Engineer: The target is a cupin domain-containing protein from Streptomyces.

Target sequence: MTVRKIVLPPGGTTGWHYHPGRLLVVVDQGVLTHTHADLAVETLTAGNCLVEARGAEHAHIGTNLGDTPLVLHAIYFQPSPESPLAVQVAAPVASDRLAE

Starting nanobody, numbered sequentially: QVQLQESGGGLVQAGGSLTLSCAVSGLDYDNYIVGWFRQAPGKEREFVAAINSFTGGTYYTDSVKGRFTISRDNAKNTVFLQMNSLKPEDTAVYYCAARWASIFDVSSSESDYKYWGQGTQVTVSS

Folding the sequences together gives this model.
Amino acid sequence: MTVRKIVLPPGGTTGWHYHPGRLLVVVDQGVLTHTHADLAVETLTAGNCLVEARGAEHAHIGTNLGDTPLVLHAIYFQPSPESPLAVQVAAPVASDRLAE
Amino acid sequence: QVQLQESGGGLVQAGGSLTLSCAVSGLDYDNYIVGWFRQAPGKEREFVAAINSFTGGTYYTDSVKGRFTISRDNAKNTVFLQMNSLKPEDTAVYYCAARWASIFDVSSSESDYKYWGQGTQVTVSS
């Protein structure tokens, strides 16, 4: 179990990524805009939490669209000590929609 | 306030090794980059190596690849630069520096780093 405090300034993002293991994200300050690979969007305010799905099919990005710092506490349940906390990926491409 | 303090510099023979330490205090978040820079007499300060504190990802300038290793401790308050196979051209003042980072950022540019240590001298004799 690994705990991290993450600060995103206004307009900051986590970048697109996925997690090999499960995690809990707690919003301490500000508002988290959480966008999934299917482009579904959740917003979470301070005091709320989110359990994020694991695996490469569940890529997502966290964004601070507000004008104050976003402060997150993340609790990572890694499948092994060697596993990365997060793996960077490219933003989802519209090609899946266009291939329809 | 954010403070960075280098230690571990000194005089060493060519072919020898040194470990530099950078104690980082006052950062109240985990998404930052720590970098090492060096300045030889009469030269501009240059990038040496960096570690992303969140991902553990590392980056090195070409002239130190295979000889230098950047790492951090489990308490995440100290960053190390292990310098092996030292050469006289590695003689410089070594500075550690830190900056805020989006999760996956990497940076070798001096101008991106906001916080700087005072430097520690490394002298490699032939």

Analyst: All structures and binding effects here come from computation, not measurement.

Engineer: What happens with D to H at position 28 and F to Q at position 104 of the binder?

Analyst: Computed binding goes down sharply, so the starting design remains the parent. Binder D28 forms a salt bridge with target K5, while binder F104 rests against target H17, A86, V87 and Q88. The variant has no reliable predicted placement. Losing either the negative charge or the large hydrophobic ring could be responsible.

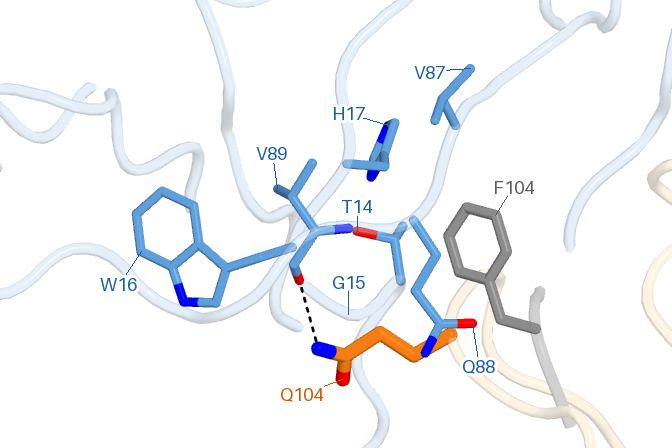
F to Q at position 104, with the old side chain gray, the new one orange and target residues, including H17, V87 and Q88, blue. These views use one predicted model apiece and draw its polar contacts as dashes; the text goes by what most predictions agree on, which may be fewer bonds.

Engineer: What about R to G at position 99, I to L at position 103 and S to R at position 109, all in CDR3?

Analyst: That scores above the parent and replaces it. Binder L103 keeps isoleucine's contacts with target I6 and T14 and adds a backbone-to-backbone hydrogen bond with T14. Binder W100 gains contact with target G12, although binder S102 loses its bond to target T13. Positions 99 and 109 make no lasting contact, so leucine is a plausible contributor, but this step cannot separate the changes.

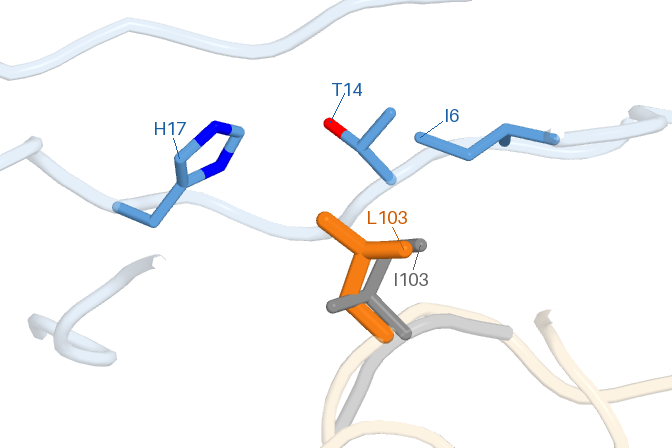
I to L at position 103, beside target I6, T14 and H17.

Engineer: And F to Q at position 104 alone?

Analyst: It scores far below the parent. Of the target patch that phenylalanine covers, glutamine reaches only Q88, and binder D28 and W100 lose hydrogen bonds to target K5 and V7, respectively. A flexible polar amide seems a poor substitute for a broad ring against these loops.

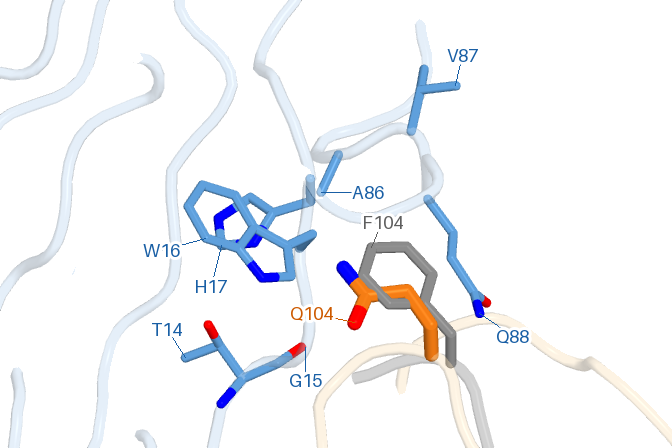
F to Q at position 104, near target H17, A86, V87 and Q88.

Engineer: How do T to S at position 55 and S to P at position 102 fare?

Analyst: Computed binding goes up, and both changes carry forward. Binder position 55, in CDR2, has no consistent contact either way. Binder S102 lies against target T14, whereas proline only grazes T13, T14 and G15, so contacts don't explain the gain. Proline may hold CDR3 in a useful shape, though its effect isn't isolated here.

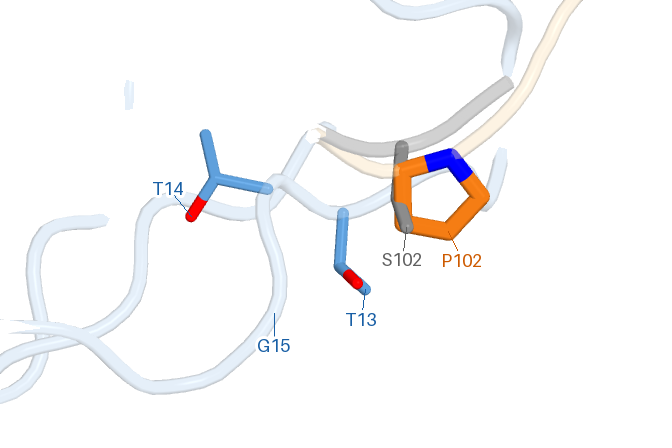
S to P at position 102, alongside target T13, T14 and G15.

Engineer: What comes of L to I at position 103 with R to S at position 109?

Analyst: Computed binding goes down a long way, and the parent stays. Binder I103 touches target T14 and H17, lacking leucine's contact with I6 and backbone bond to T14. Position 109 still has no steady partner. Isoleucine branches next to the backbone, which might hinder that bond, but losing arginine could also matter.

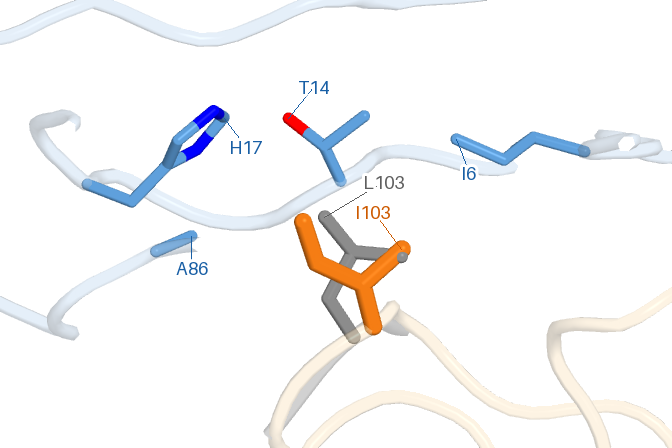
L to I at position 103, with target I6, T14, H17 and A86.

Engineer: Suppose the step is P to H at position 102 and F to T at position 104?

Analyst: The pair scores well below the parent. Binder H102 gains a hydrogen bond to target T13. Binder T104 keeps contact with target A86, V87 and Q88 but misses H17, which binder L103 now touches. The new contacts apparently cannot offset losing the aromatic ring, proline's rigidity or both.

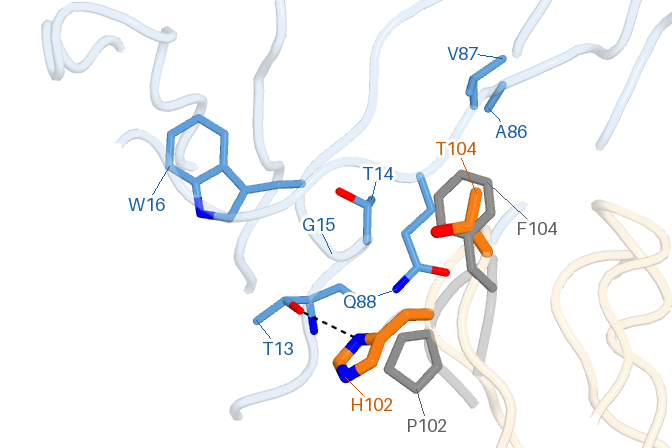
F to T at position 104 and P to H at position 102, near target T13 to W16 and A86 to Q88.

Engineer: What about N to L at position 31 and L to N at position 103?

Analyst: Computed binding goes down steeply. In the parent, binder N31 hydrogen-bonds to the backbone of target V7, and it joins binder L103 against target I6. The variant's placement is uncertain. Leucine has no side-chain group for hydrogen bonding, and asparagine at 103 offers less hydrophobic surface, so either change could hurt.

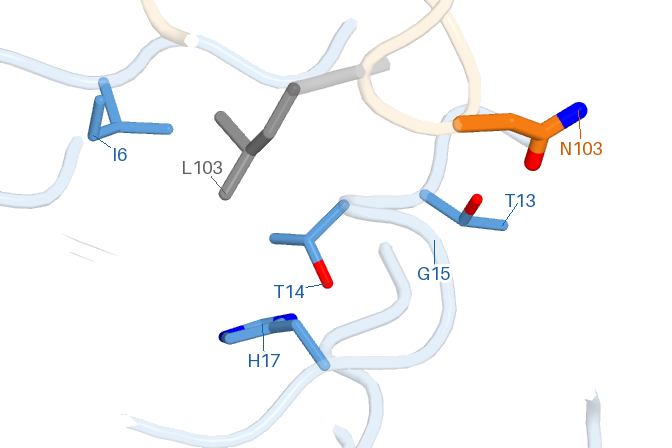
L to N at position 103, overlaid on the parent's pose near target I6, T14 and H17.

Engineer: And P to I at position 102 by itself?

Analyst: This lands far below the parent. Isoleucine, like proline, only brushes the target, but neighboring binder L103 loses its backbone bond to target T14. That suggests proline matters through loop shape, positioning the next residue to pair with the target.

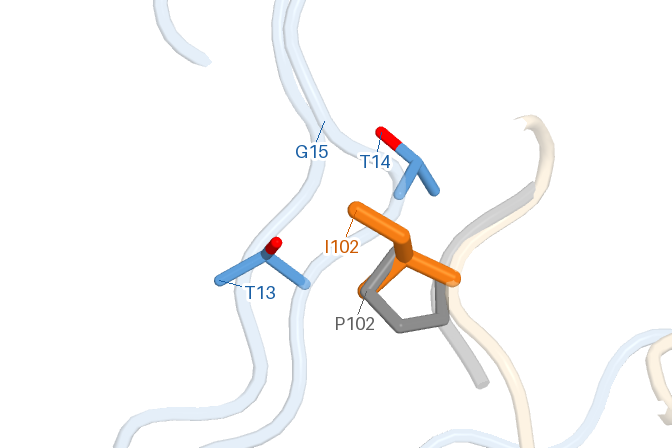
P to I at position 102, beside target T13, T14 and G15.

Engineer: What does L to Y at position 103 do?

Analyst: Computed binding goes up, making this the new parent. Binder Y103 preserves the contacts with target I6 and T14, including the backbone bond, and also reaches target H17. The longer aromatic side chain probably fills more of the space between the target's strand and loop without disturbing the backbone pairing.

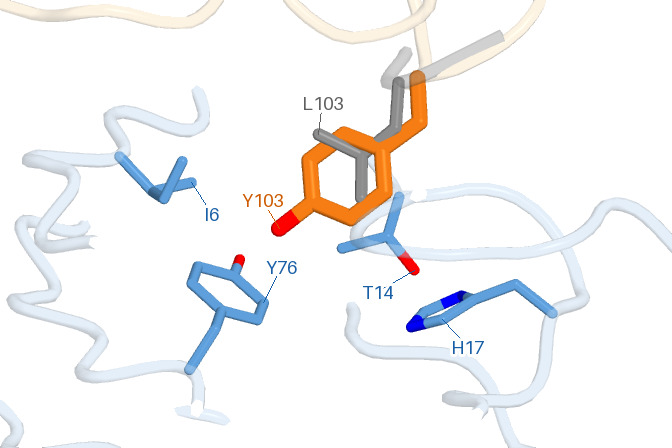
L to Y at position 103, among target I6, T14, H17 and Y76.

Engineer: How about Y to L at position 29 with D to Q at position 105?

Analyst: Together they score far below the parent. Binder Y29 lies across target K5 and V7, while binder D105 just skims target Q88. No dependable arrangement emerges for the variant. Losing the tyrosine's packing is a plausible cause, but an effect of aspartate on charge or loop shape can't be excluded.

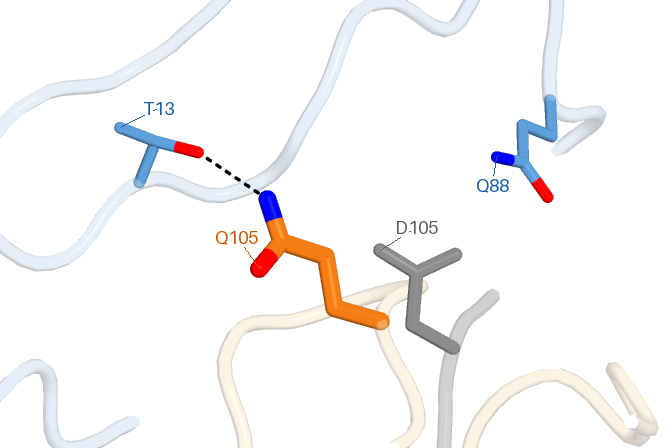
D to Q at position 105, with target T13 and Q88.

Engineer: What follows from D to Y at position 28, P to I at position 102 and F to L at position 104?

Analyst: Computed binding goes down heavily. Binder Y28 hardly reaches target K5, losing the salt bridge and backbone bond. Binder I102 remains at the edge of contact, and binder L104 misses target H17. Binder Y103 gains a hydrogen bond to target Y76, which apparently doesn't compensate. Any of the changes could contribute.

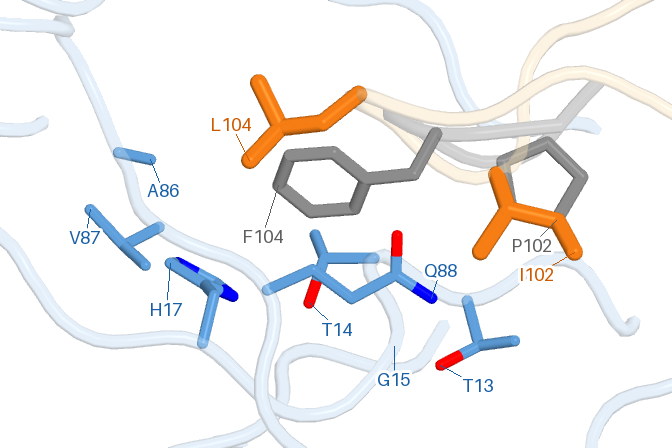
F to L at position 104 and P to I at position 102, near target T13 to G15, H17 and A86 to Q88.

Engineer: And F to I at position 54 with W to L at position 100?

Analyst: That step scores well below the parent. Binder F54 covers target I6, Y76, L85 and A86, but isoleucine meets only R4 and I6. Binder W100 spans target L8, P9, G12 and T13 and hydrogen-bonds to the V7 backbone, whereas leucine just rests against V7 and P9. Binder Y103 also loses its backbone bond. The smaller aliphatic side chains seem unable to cover these surfaces, though their shares of the loss are unknown.

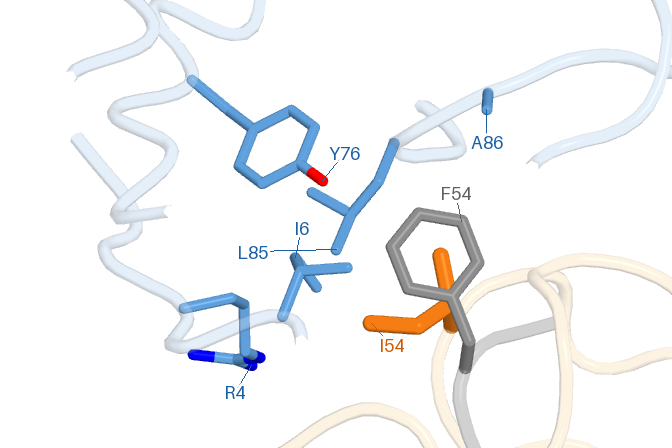
F to I at position 54, among target R4, I6, Y76, L85 and A86.

Engineer: What about W to L at position 100, Y to Q at position 103 and F to N at position 104?

Analyst: Computed binding goes down greatly. These changes strip CDR3 of the rings that meet the target around P9, H17 and V87. That packing is probably missed, but the modelled complex is too uncertain to show new contacts.

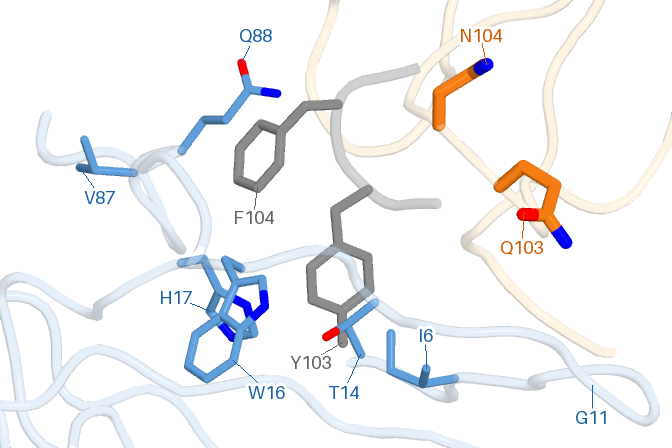
F to N at position 104 and Y to Q at position 103, overlaid on the parent's pose near target I6, T14, H17 and V87.

Engineer: How does Y to I at position 103 do alone?

Analyst: It scores far below the parent. Isoleucine retains only target H17, giving up I6, T14 and the backbone bond, and binder F54 loses target I6 and A86. Isoleucine also lacks that bond in the earlier designs, while leucine and tyrosine make it. Side-chain shape appears to matter here beyond hydrophobicity.

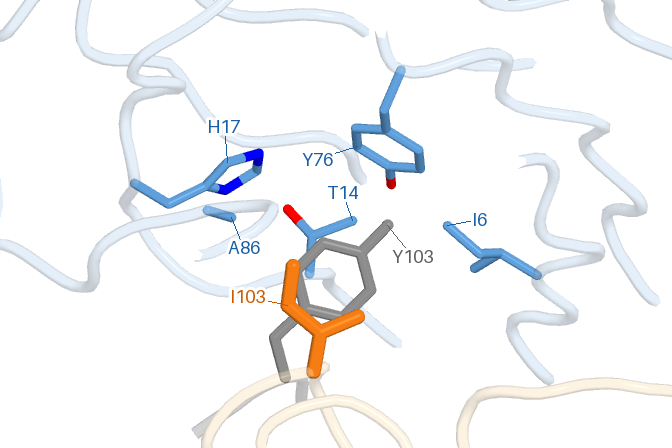
Y to I at position 103, with target I6, T14, H17, Y76 and A86.

Engineer: And D to S at position 28?

Analyst: Computed binding goes down, though less steeply than in the previous step. Serine keeps the backbone hydrogen bond to target K5 but cannot form the salt bridge. With other contacts unchanged, this points to a contribution from the negative charge itself.

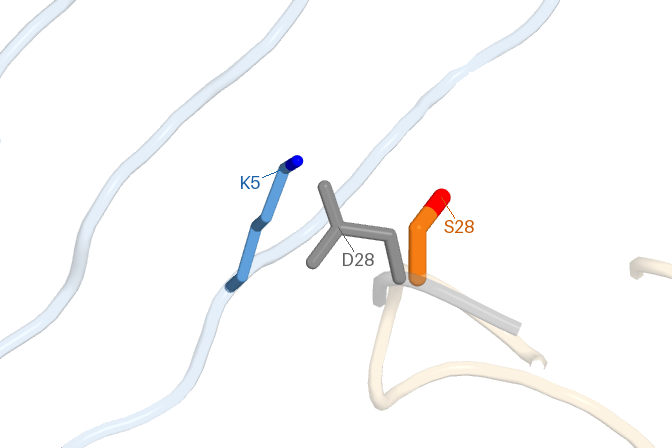
D to S at position 28, beside target K5.

Engineer: What happens with D to G at position 28, D to Y at position 30 and Y to R at position 103?

Analyst: The variant scores far below the parent and cannot be placed reliably. In the parent, binder D28 pairs with target K5, and binder D30 lies against target R4 while bonding to the K5 backbone. Removing acids beside these basic residues may hurt, as may putting a charged arginine where tyrosine meets target I6.

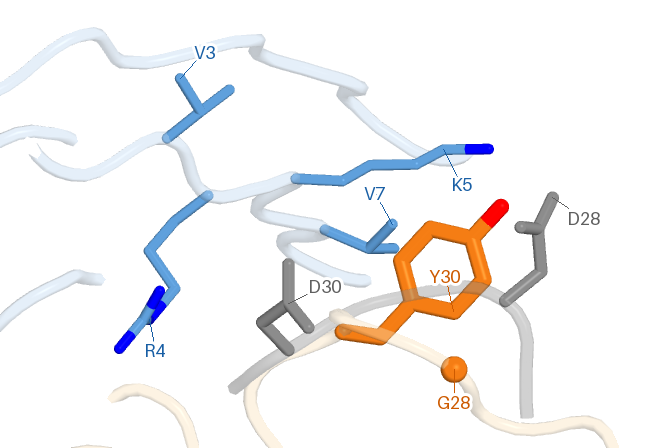
D to Y at position 30 and D to G at position 28, overlaid on the parent's pose near target V3, R4, K5 and V7.

Engineer: What about Y to M at position 29, D to K at position 30 and W to S at position 100?

Analyst: Computed binding goes down sharply, with no trustworthy pose to inspect. Judging from the parent, methionine removes the ring against target K5 and V7, lysine brings positive charge toward target R4, and serine is too small to span target L8 to T13. Their effects can't be separated.

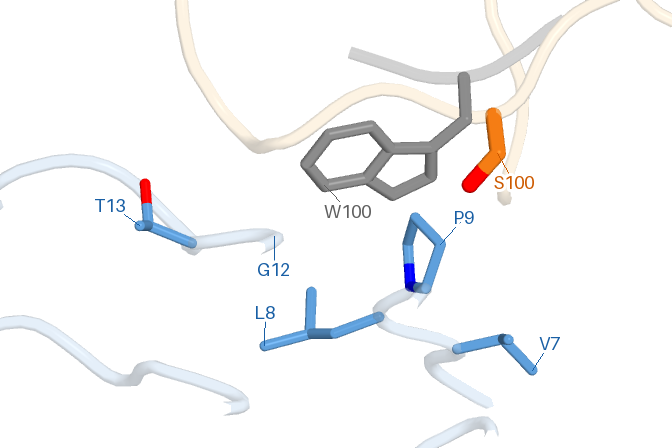
W to S at position 100, overlaid on the parent's pose near target V7, L8, P9, G12 and T13.

Engineer: Which design comes out best overall?

Analyst: The current parent, which scores far above the start. It carries T to S at position 55, R to G at position 99, S to P at position 102, I to Y at position 103 by way of leucine, and S to R at position 109. Its interface is confidently predicted.

Final sequence: QVQLQESGGGLVQAGGSLTLSCAVSGLDYDNYIVGWFRQAPGKEREFVAAINSFSGGTYYTDSVKGRFTISRDNAKNTVFLQMNSLKPEDTAVYYCAAGWAPYFDVSSRESDYKYWGQGTQVTVSS

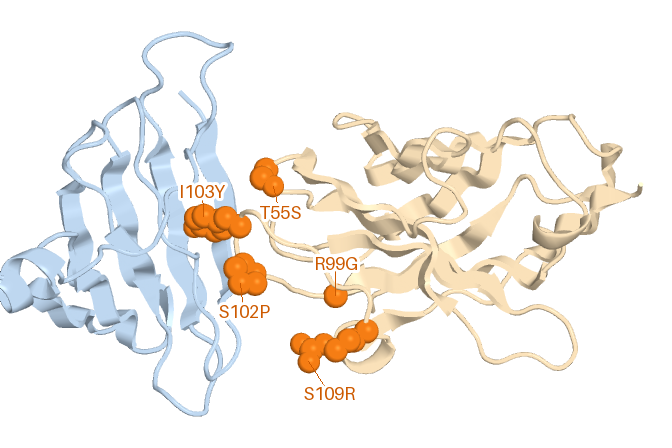
The whole final complex, with the target pale blue, the binder pale orange and side chains that differ from the start as orange spheres.

Engineer: So what does this target want from a binder?

Analyst: The predictions favor a CDR1 that hydrogen-bonds along the target strand from R4 to V7. An acid at binder position 28, facing target K5, has direct support. Binder Y29 adds packing and D30 and N31 bond to the target backbone, though these are changed only in combinations.

They also favor aromatic side chains over the adjoining surface: binder F54 against target I6, Y76 and L85, binder W100 around target P9, binder Y103 between target I6 and H17, and binder F104 across target H17 and A86 to Q88. Single changes support the last two. Proline at binder position 102 seems to help preserve the backbone pairing with target T14, while the roles of binder positions 55, 99 and 109 remain unresolved.

For predicted binding, avoid isoleucine at 102 or 103, smaller or polar replacements for the interface rings, and removing negative charge beside target R4 and K5.